Nanobody substitutions against 5-hydroxyisourate hydrolase

Target, 5-hydroxyisourate hydrolase from the Terrabacteria group: MTGLSTHVLDAVCGVPAVGVGVSLQDAAGGEVASGVTDSDGRIAQVNTDALVPGIYHLVFDTGEWFADNDIRGFYPEVDICFTVDDPDRHYHVPLLLSPYSYSTYRGS

Starting nanobody: QLQLVESGGGLVQAGGSMRLSCAASGSGDDVFEGWHRQAPGKQRELVAAIIGGRIFYDDSVKGRFTISRDNTKNTVYLQMNSLKVEDTAVYYCARLLNDEFSRFYWGQGTQVTVSS

Structure prediction before any mutation:
């Protein structure tokens, strides 16, 4: 099964962001799946079932991660909205995280 | 493998200018190209970056530092003007490629010392 992965990177220190809670939500706001980033800052597969085409959100619990790491951060959460148009392909949606800015891109 | 080599560091008087260079051997789809610095006893911090074609500066260097890229030389520059003693640090260039490894590649660092 091809699926959805993510990778959270601490852009300030240039290291993986370990222990970030992540929720995958459908367009109606219902949680489809969840996970926590591993020792490399990754969730290799967030979804437990195949994703039907549609709009999804990856919601990162960045506020708790900042607090757990004694970082003053601006983002209680980061919500990345994206489209699945071919549910048989793999989607990688990484987060480059700083205390007061972030970036995302469609990864490999 | 991507290898990064910094150059241009050294000693400069406060108020002076200096340009750092980071030449890369190798190629890839760059997601992040930037400069971090680490002063003695402090955590490494991001100074400036080009992220997906957009430029970021830390508040402490805005208006004084300029990051730029020369694609023909595969080189990223950091022009540092109006230098202050608190800019003293080892400066590291970093790149993140959109590849399956998803990790930062670092240079060896170049010392910048600003004397009063």

The site spans target strand residues, including His7, Leu9, Gly14, Arg42 and Leu96, the loop around Val12, and the tail from Tyr105 to Ser108. The nanobody's CDR3 loop meets the strands and tail, CDR1 lies against target Leu96 and Tyr105, and the framework reaches target Ala11, Val12 and Gly14. Numbering is sequential along each chain and follows no antibody scheme.

All structures and binding effects described here are predictions, and none has been measured. Each mutant is a nanobody variant built on and compared with the incumbent, the best design up to that point.

Ser102Leu, in CDR3, ranks far lower than the starting design. The serine's backbone hydrogen-bonds to target His7, but the leucine mutant cannot be placed reliably on the target, so there are no new contacts to interpret. A branched hydrocarbon may be a poor match for this polar spot.

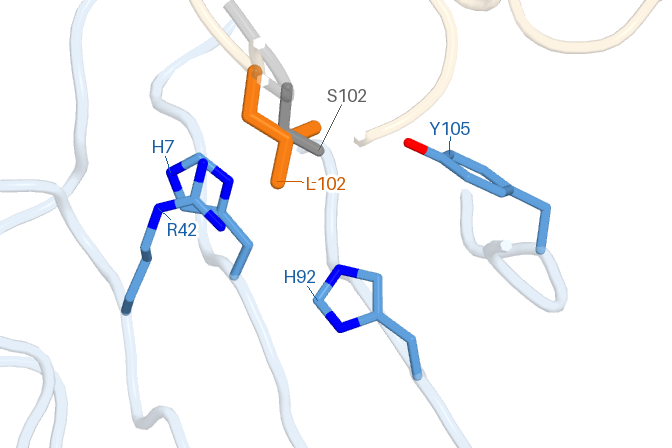
Ser102Leu, with the old side chain in gray, the new one in orange, and target His7, Arg42, His92 and Tyr105 in blue. These views use one predicted model apiece and draw its polar contacts as dashes; the discussion ignores those that don't recur across predictions.

Asn98Gln, also in CDR3, is predicted to diminish binding sharply. The asparagine rests against target Tyr105 and Gly107 and hydrogen-bonds to Ser108 and the Arg106 backbone. Glutamine carries the same amide one carbon farther out, which might spoil that fit, but its modelled complex is too uncertain to show a cause.

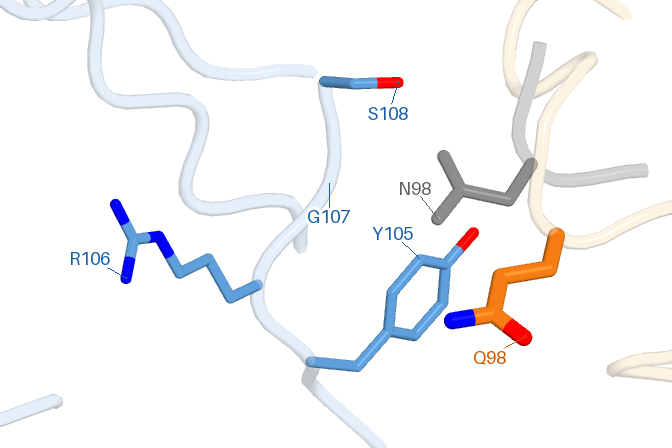
Asn98Gln beside target Tyr105, Arg106, Gly107 and Ser108.

Ser102Glu ranks far higher and becomes the incumbent. Glutamate keeps the backbone bond to target His7, adds hydrogen bonds to His7, His92 and Tyr105, and lies against His7, Pro94 and Tyr105. Its carboxylate appears to reach polar ring groups that serine is too short to engage. Elsewhere, binder Leu46 gains contact with target Val12, while binder Asn98 loses its bonds to target Ser108.

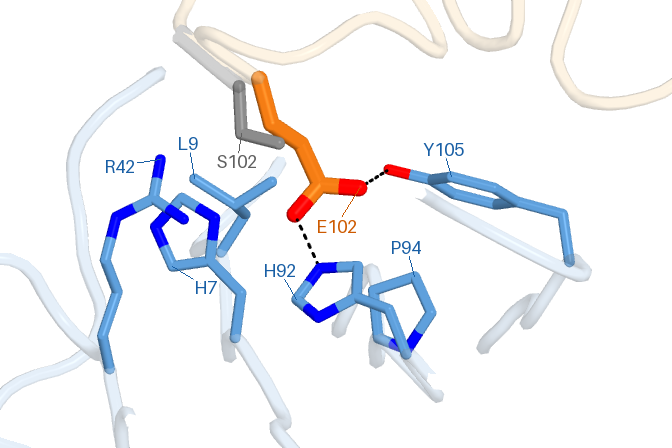
Ser102Glu among target His7, His92, Pro94 and Tyr105.

For Val31Ile + Glu33Ser, in CDR1, the predicted effect is negative. Isoleucine leans on target Tyr105 as valine does, and neither residue at binder position 33 makes a lasting contact with the target. The contacts do not explain the decline, and neither substitution can be blamed alone.

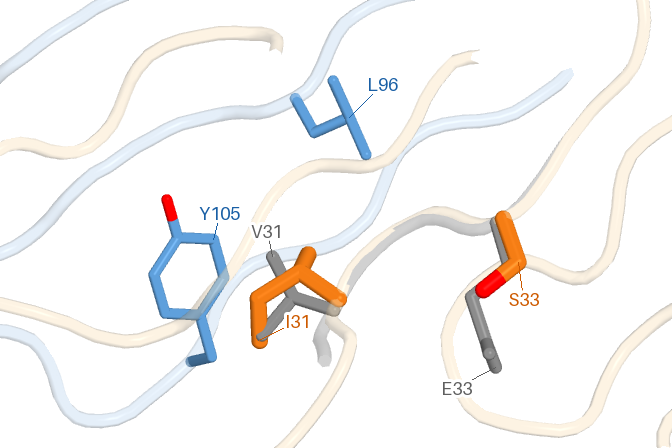
Val31Ile + Glu33Ser with target Leu96 and Tyr105.

Gly52Leu, in CDR2, is expected to enhance affinity and is carried forward. Glycine has no consistent partner on the target, whereas leucine reaches Tyr105. Covering more of that aromatic ring with a nonpolar side chain is the likely benefit. It comes even though binder Leu46 loses contact with target Val12 and binder Arg103 now sits near target Arg42, another positive charge.

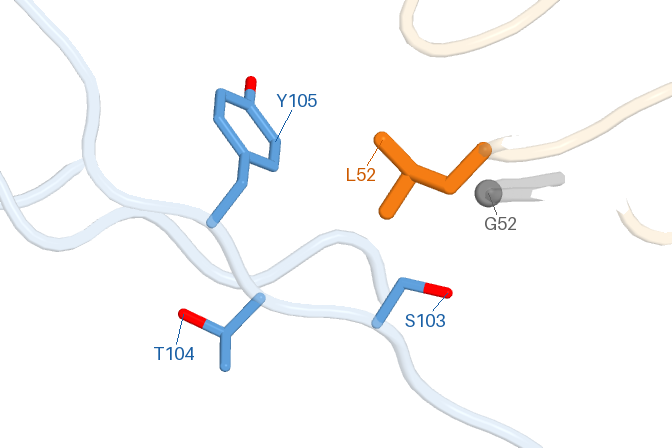
Gly52Leu near target Ser103, Thr104 and Tyr105.

Glu102Gly ranks far worse than the new incumbent. Without the side chain, the hydrogen-bond network disappears and the residue only grazes target His7, Arg42 and His92. The nanobody also shifts: its Phe32 moves from target Leu96 to Leu9 and Gly14, and its His36 trades the backbone of target Ala11 and Val12 for that of Cys13. This suggests that the glutamate helps position the whole binder.

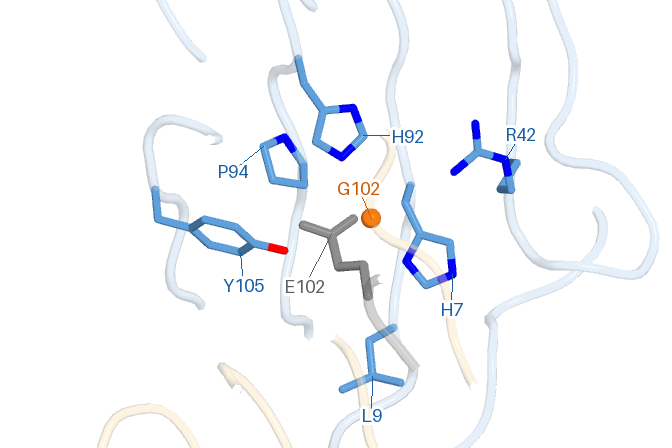
Glu102Gly with target His7, Arg42, His92 and Tyr105.

Asp99Thr, in CDR3, is expected to reduce affinity. Both side chains merely brush target Ser108, so any explanation is indirect. Binder Phe101 loses its backbone bond to target Arg42, and binder Glu102 fits less closely against target His7. These losses may outweigh added contacts with target Val12 and Ser108 and the separation of the two arginines.

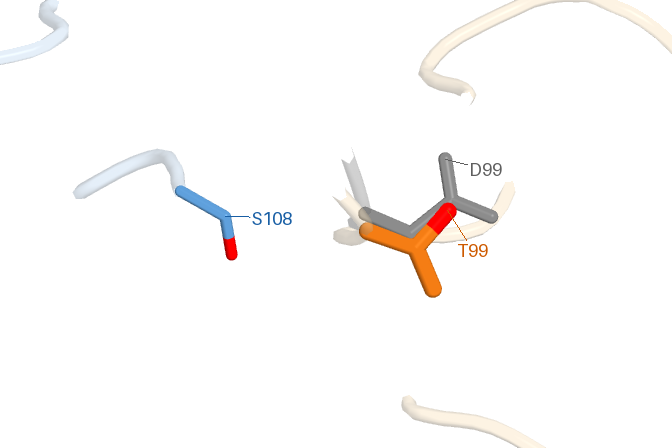
Asp99Thr next to target Ser108.

The predicted effect of Phe104Arg, in CDR3, is strongly negative. Phenylalanine covers target Leu9 and Gly14, while arginine retains only Gly14. Binder Phe32 also leaves target Leu96, and binder Glu102 loses its backbone bond and close fit to target His7. A flexible, charged side chain seems a poor replacement for a ring on this nonpolar patch.

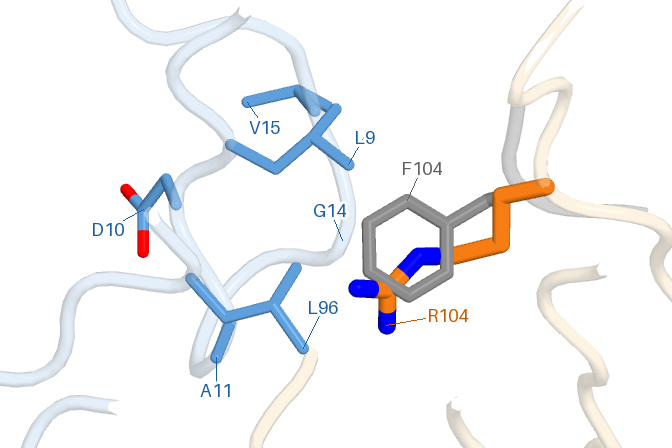
Phe104Arg with target Leu9, Gly14 and Leu96.

Asn98Glu ranks lower. In the incumbent, the asparagine touches target Tyr105 and hydrogen-bonds to the Arg106 backbone. Glutamate keeps the tyrosine contact but loses the bond, perhaps because it is longer and its carboxylate cannot donate a hydrogen bond as an amide can.

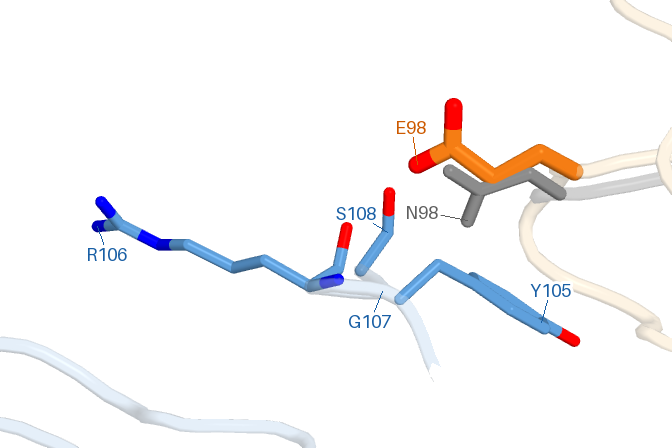
Asn98Glu alongside target Tyr105 through Ser108.

Val31His is predicted to diminish binding greatly. Histidine preserves valine's contact with target Tyr105 and adds a hydrogen bond to it, but binder Asn98 loses its hold on both Tyr105 and the Arg106 backbone. The larger ring may compete with CDR3 for room at the target's tail, so that the new bond costs more than it brings.

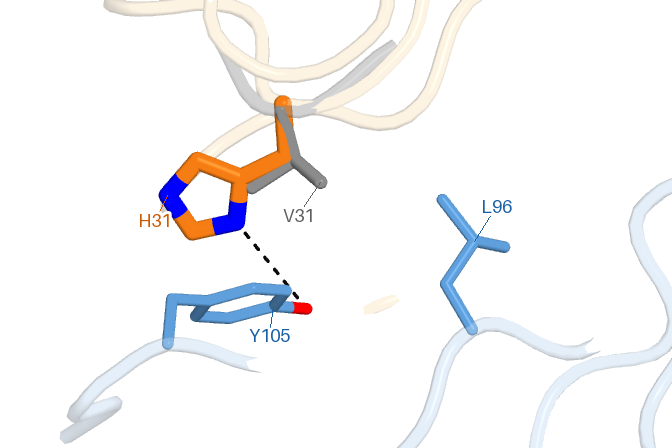
Val31His near target Leu96 and Tyr105.

With Glu102Tyr, the design ranks far lower. Tyrosine is well supplied with contacts: it lies against target His7, Arg42 and His92, bonds through its backbone to His7 and Arg42, and hydrogen-bonds to the Ser108 backbone. However, glutamate's side-chain bonds to target His7, His92 and Tyr105 are gone. Those particular polar interactions apparently matter more than filling the space.

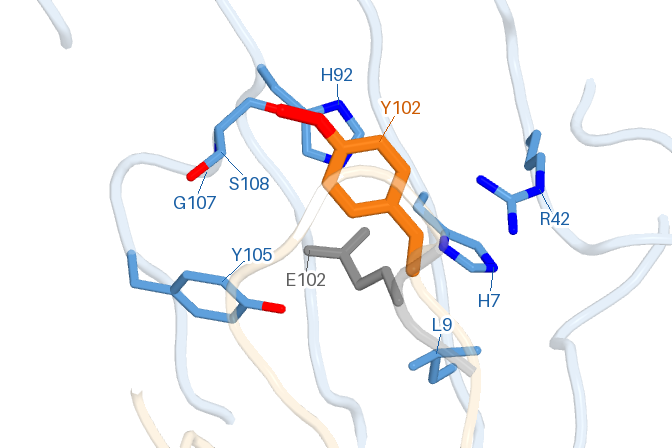
Glu102Tyr among target His7, Arg42, His92, Tyr105 and Ser108.

Asn98Tyr ranks worse than the incumbent. Like asparagine, tyrosine touches target Tyr105 and bonds to the Arg106 backbone. The difference appears at binder Glu102, which loses its backbone bond to target His7 and its close fit against Tyr105. The bulky ring may unsettle the rest of the loop.

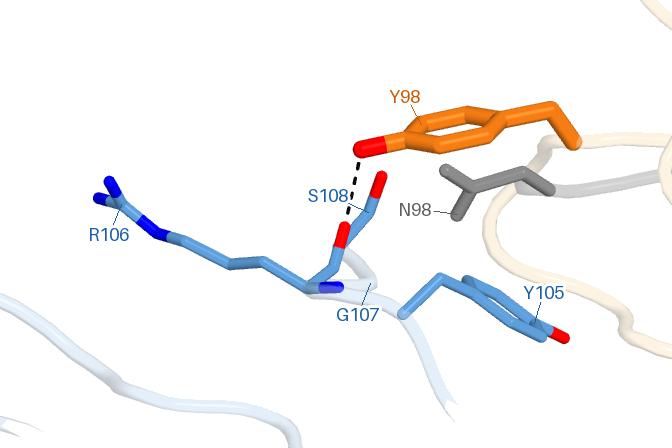
Asn98Tyr with target Tyr105, Arg106, Gly107 and Ser108.

Asn98Leu is expected to reduce affinity. Leucine is close to asparagine in size and stays against target Tyr105, but its side chain cannot hydrogen-bond to the Arg106 backbone. Taken together, these substitutions at binder position 98 suggest a need for both compactness and a polar group.

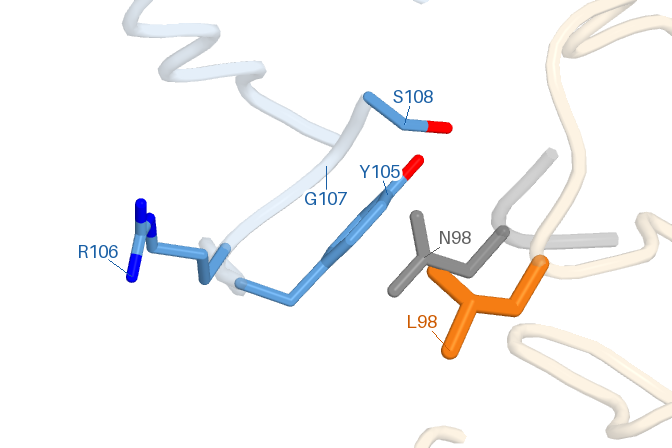
Asn98Leu beside target residues Tyr105 to Ser108.

Glu102Asp has a negative predicted effect. Aspartate keeps the charge and the hydrogen bonds to target His7 and His92, and it adds a salt bridge and a backbone bond to Arg42. It is one carbon shorter, though, and no longer contacts target Tyr105 or Pro94. The lost reach probably explains the decline, while the retained charge may be why it is milder than with glycine or tyrosine.

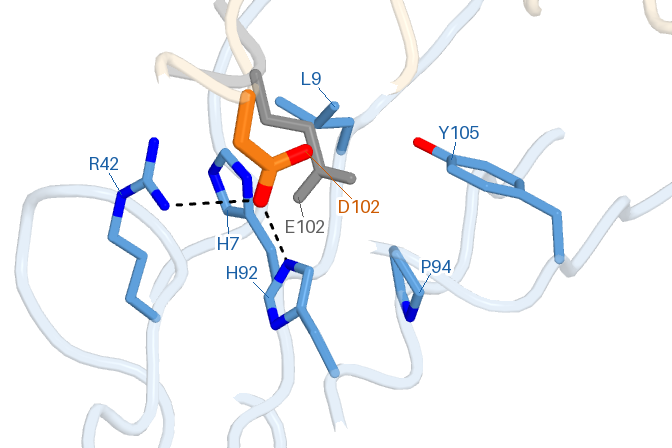
Glu102Asp with target His7, Arg42, His92, Pro94 and Tyr105.

Glu102Asn ranks far worse. Asparagine still hydrogen-bonds to target His7, His92 and Tyr105, but it lacks glutamate's charge and its snug contact with Pro94 and Tyr105. Since the similarly sized aspartate suffers less, negative charge appears important beside the target's histidines and Arg42. Having the same hydrogen-bond partners does not make two side chains equivalent.

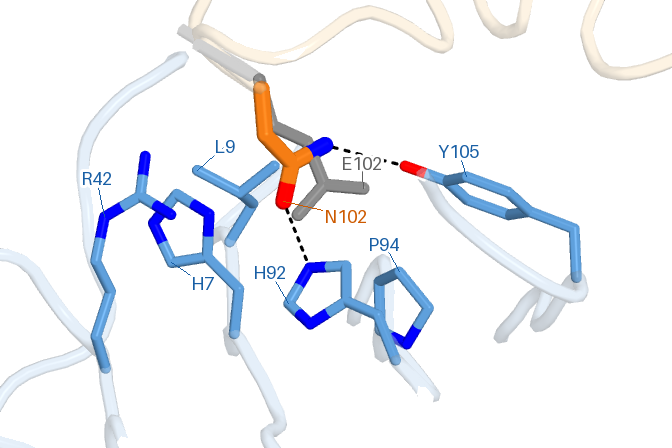
Glu102Asn amid target His7, Arg42, His92, Pro94 and Tyr105.

Leu96Ile + Phe101Asp, both in CDR3, is predicted to boost binding, and this mutant becomes the incumbent. Binder Leu96 sits against target Leu9 and Leu96, which the isoleucine only skims. Aspartate keeps phenylalanine's backbone bond to target Arg42 and may suit that positive neighborhood better, although no salt bridge appears. Elsewhere, binder Leu46 gains contact and a backbone-to-backbone bond with target Val12, binder Ile51 meets target Leu96, and binder Arg103 is no longer close to target Arg42. The benefit could lie in these wider adjustments and cannot be assigned to either substitution alone.

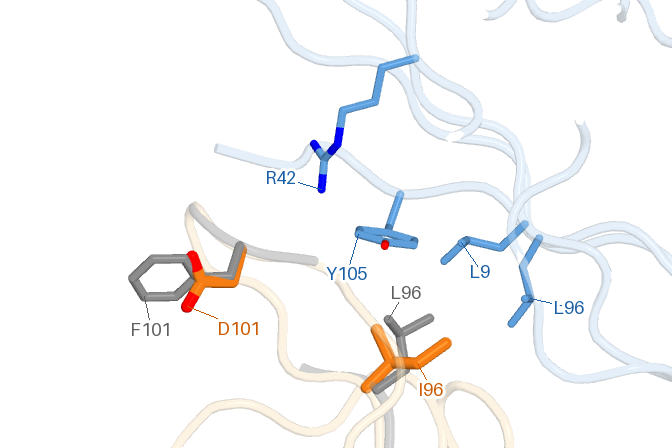
Leu96Ile + Phe101Asp with target Leu9, Arg42, Leu96 and Tyr105.

Glu100Asp, in CDR3, leaves the ranking essentially unchanged and is not kept. Either acid makes only glancing contact with target Arg42 and Ser108, which fits a peripheral position where length matters little. A new bond from binder Arg44 to the backbone of target Cys13 brings no evident advantage.

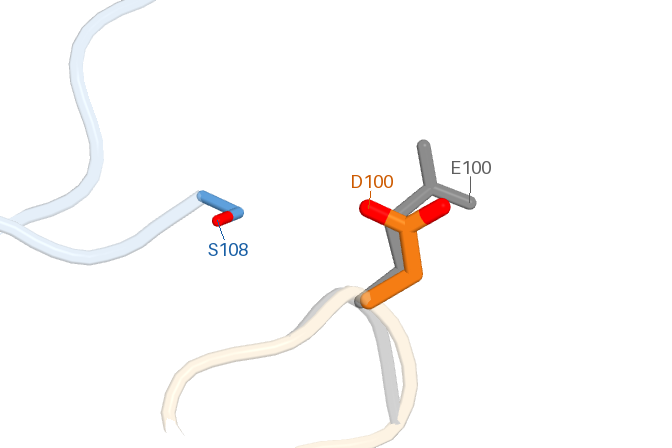
Glu100Asp near target Ser108.

Phe32Val, in CDR1, ranks lower. The phenylalanine ring rests on target Leu96, which valine scarcely reaches, and binder Ile51 loses its contact with the same leucine. The smaller side chain probably leaves this hydrophobic patch less well covered.

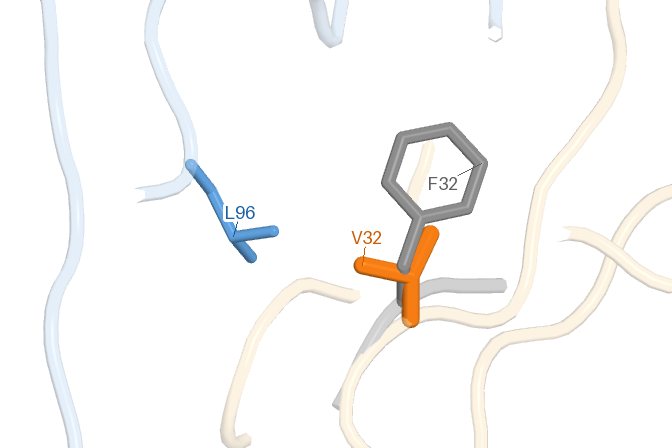
Phe32Val beside target Leu96.

The best design overall carries Gly52Leu + Leu96Ile + Phe101Asp + Ser102Glu. It ranks far higher than the starting nanobody, and its interface is predicted with confidence.

Final nanobody: QLQLVESGGGLVQAGGSMRLSCAASGSGDDVFEGWHRQAPGKQRELVAAIILGRIFYDDSVKGRFTISRDNTKNTVYLQMNSLKVEDTAVYYCARILNDEDERFYWGQGTQVTVSS

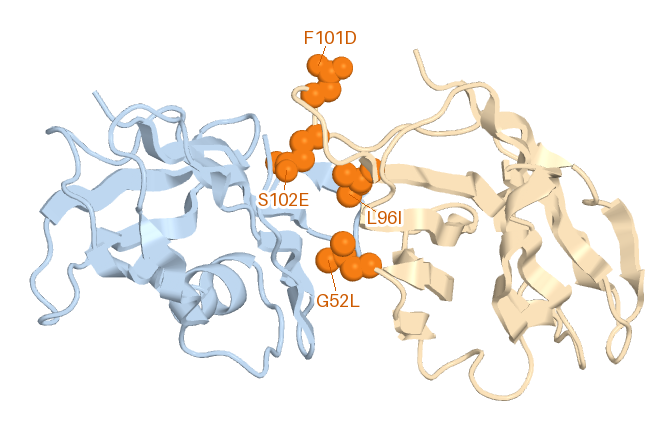
The whole final complex, with the target in pale blue, the nanobody in pale orange, and the side chains that differ from the start as orange spheres.

Against this target, the predictions most clearly favor glutamate at binder position 102, where it combines negative charge with enough length to engage target His7, His92 and Tyr105 together. Aspartate ranks lower, and the uncharged residues tried rank far lower. Around target Tyr105, they favor leucine at binder position 52, a small nonpolar valine at 31, and a compact asparagine at 98 that also bonds to the target's Arg106 backbone.

The target's nonpolar surface is best served by keeping binder Phe104 over target Leu9 and Gly14 and binder Phe32 over target Leu96. Binder Ile96 and Asp101 are favored as a pair, aspartate is preferred to threonine at 99, and either acid serves at 100. Framework His36, Leu46 and Trp106 meet the target's stretch from Ala11 to Gly14 in the model, though no mutant tests them directly. The predictions argue against shrinking binder Phe32, putting a positive charge in place of Phe104, adding bulk at 31 or 98, and accepting a new contact at the expense of those made by Glu102 and Asn98.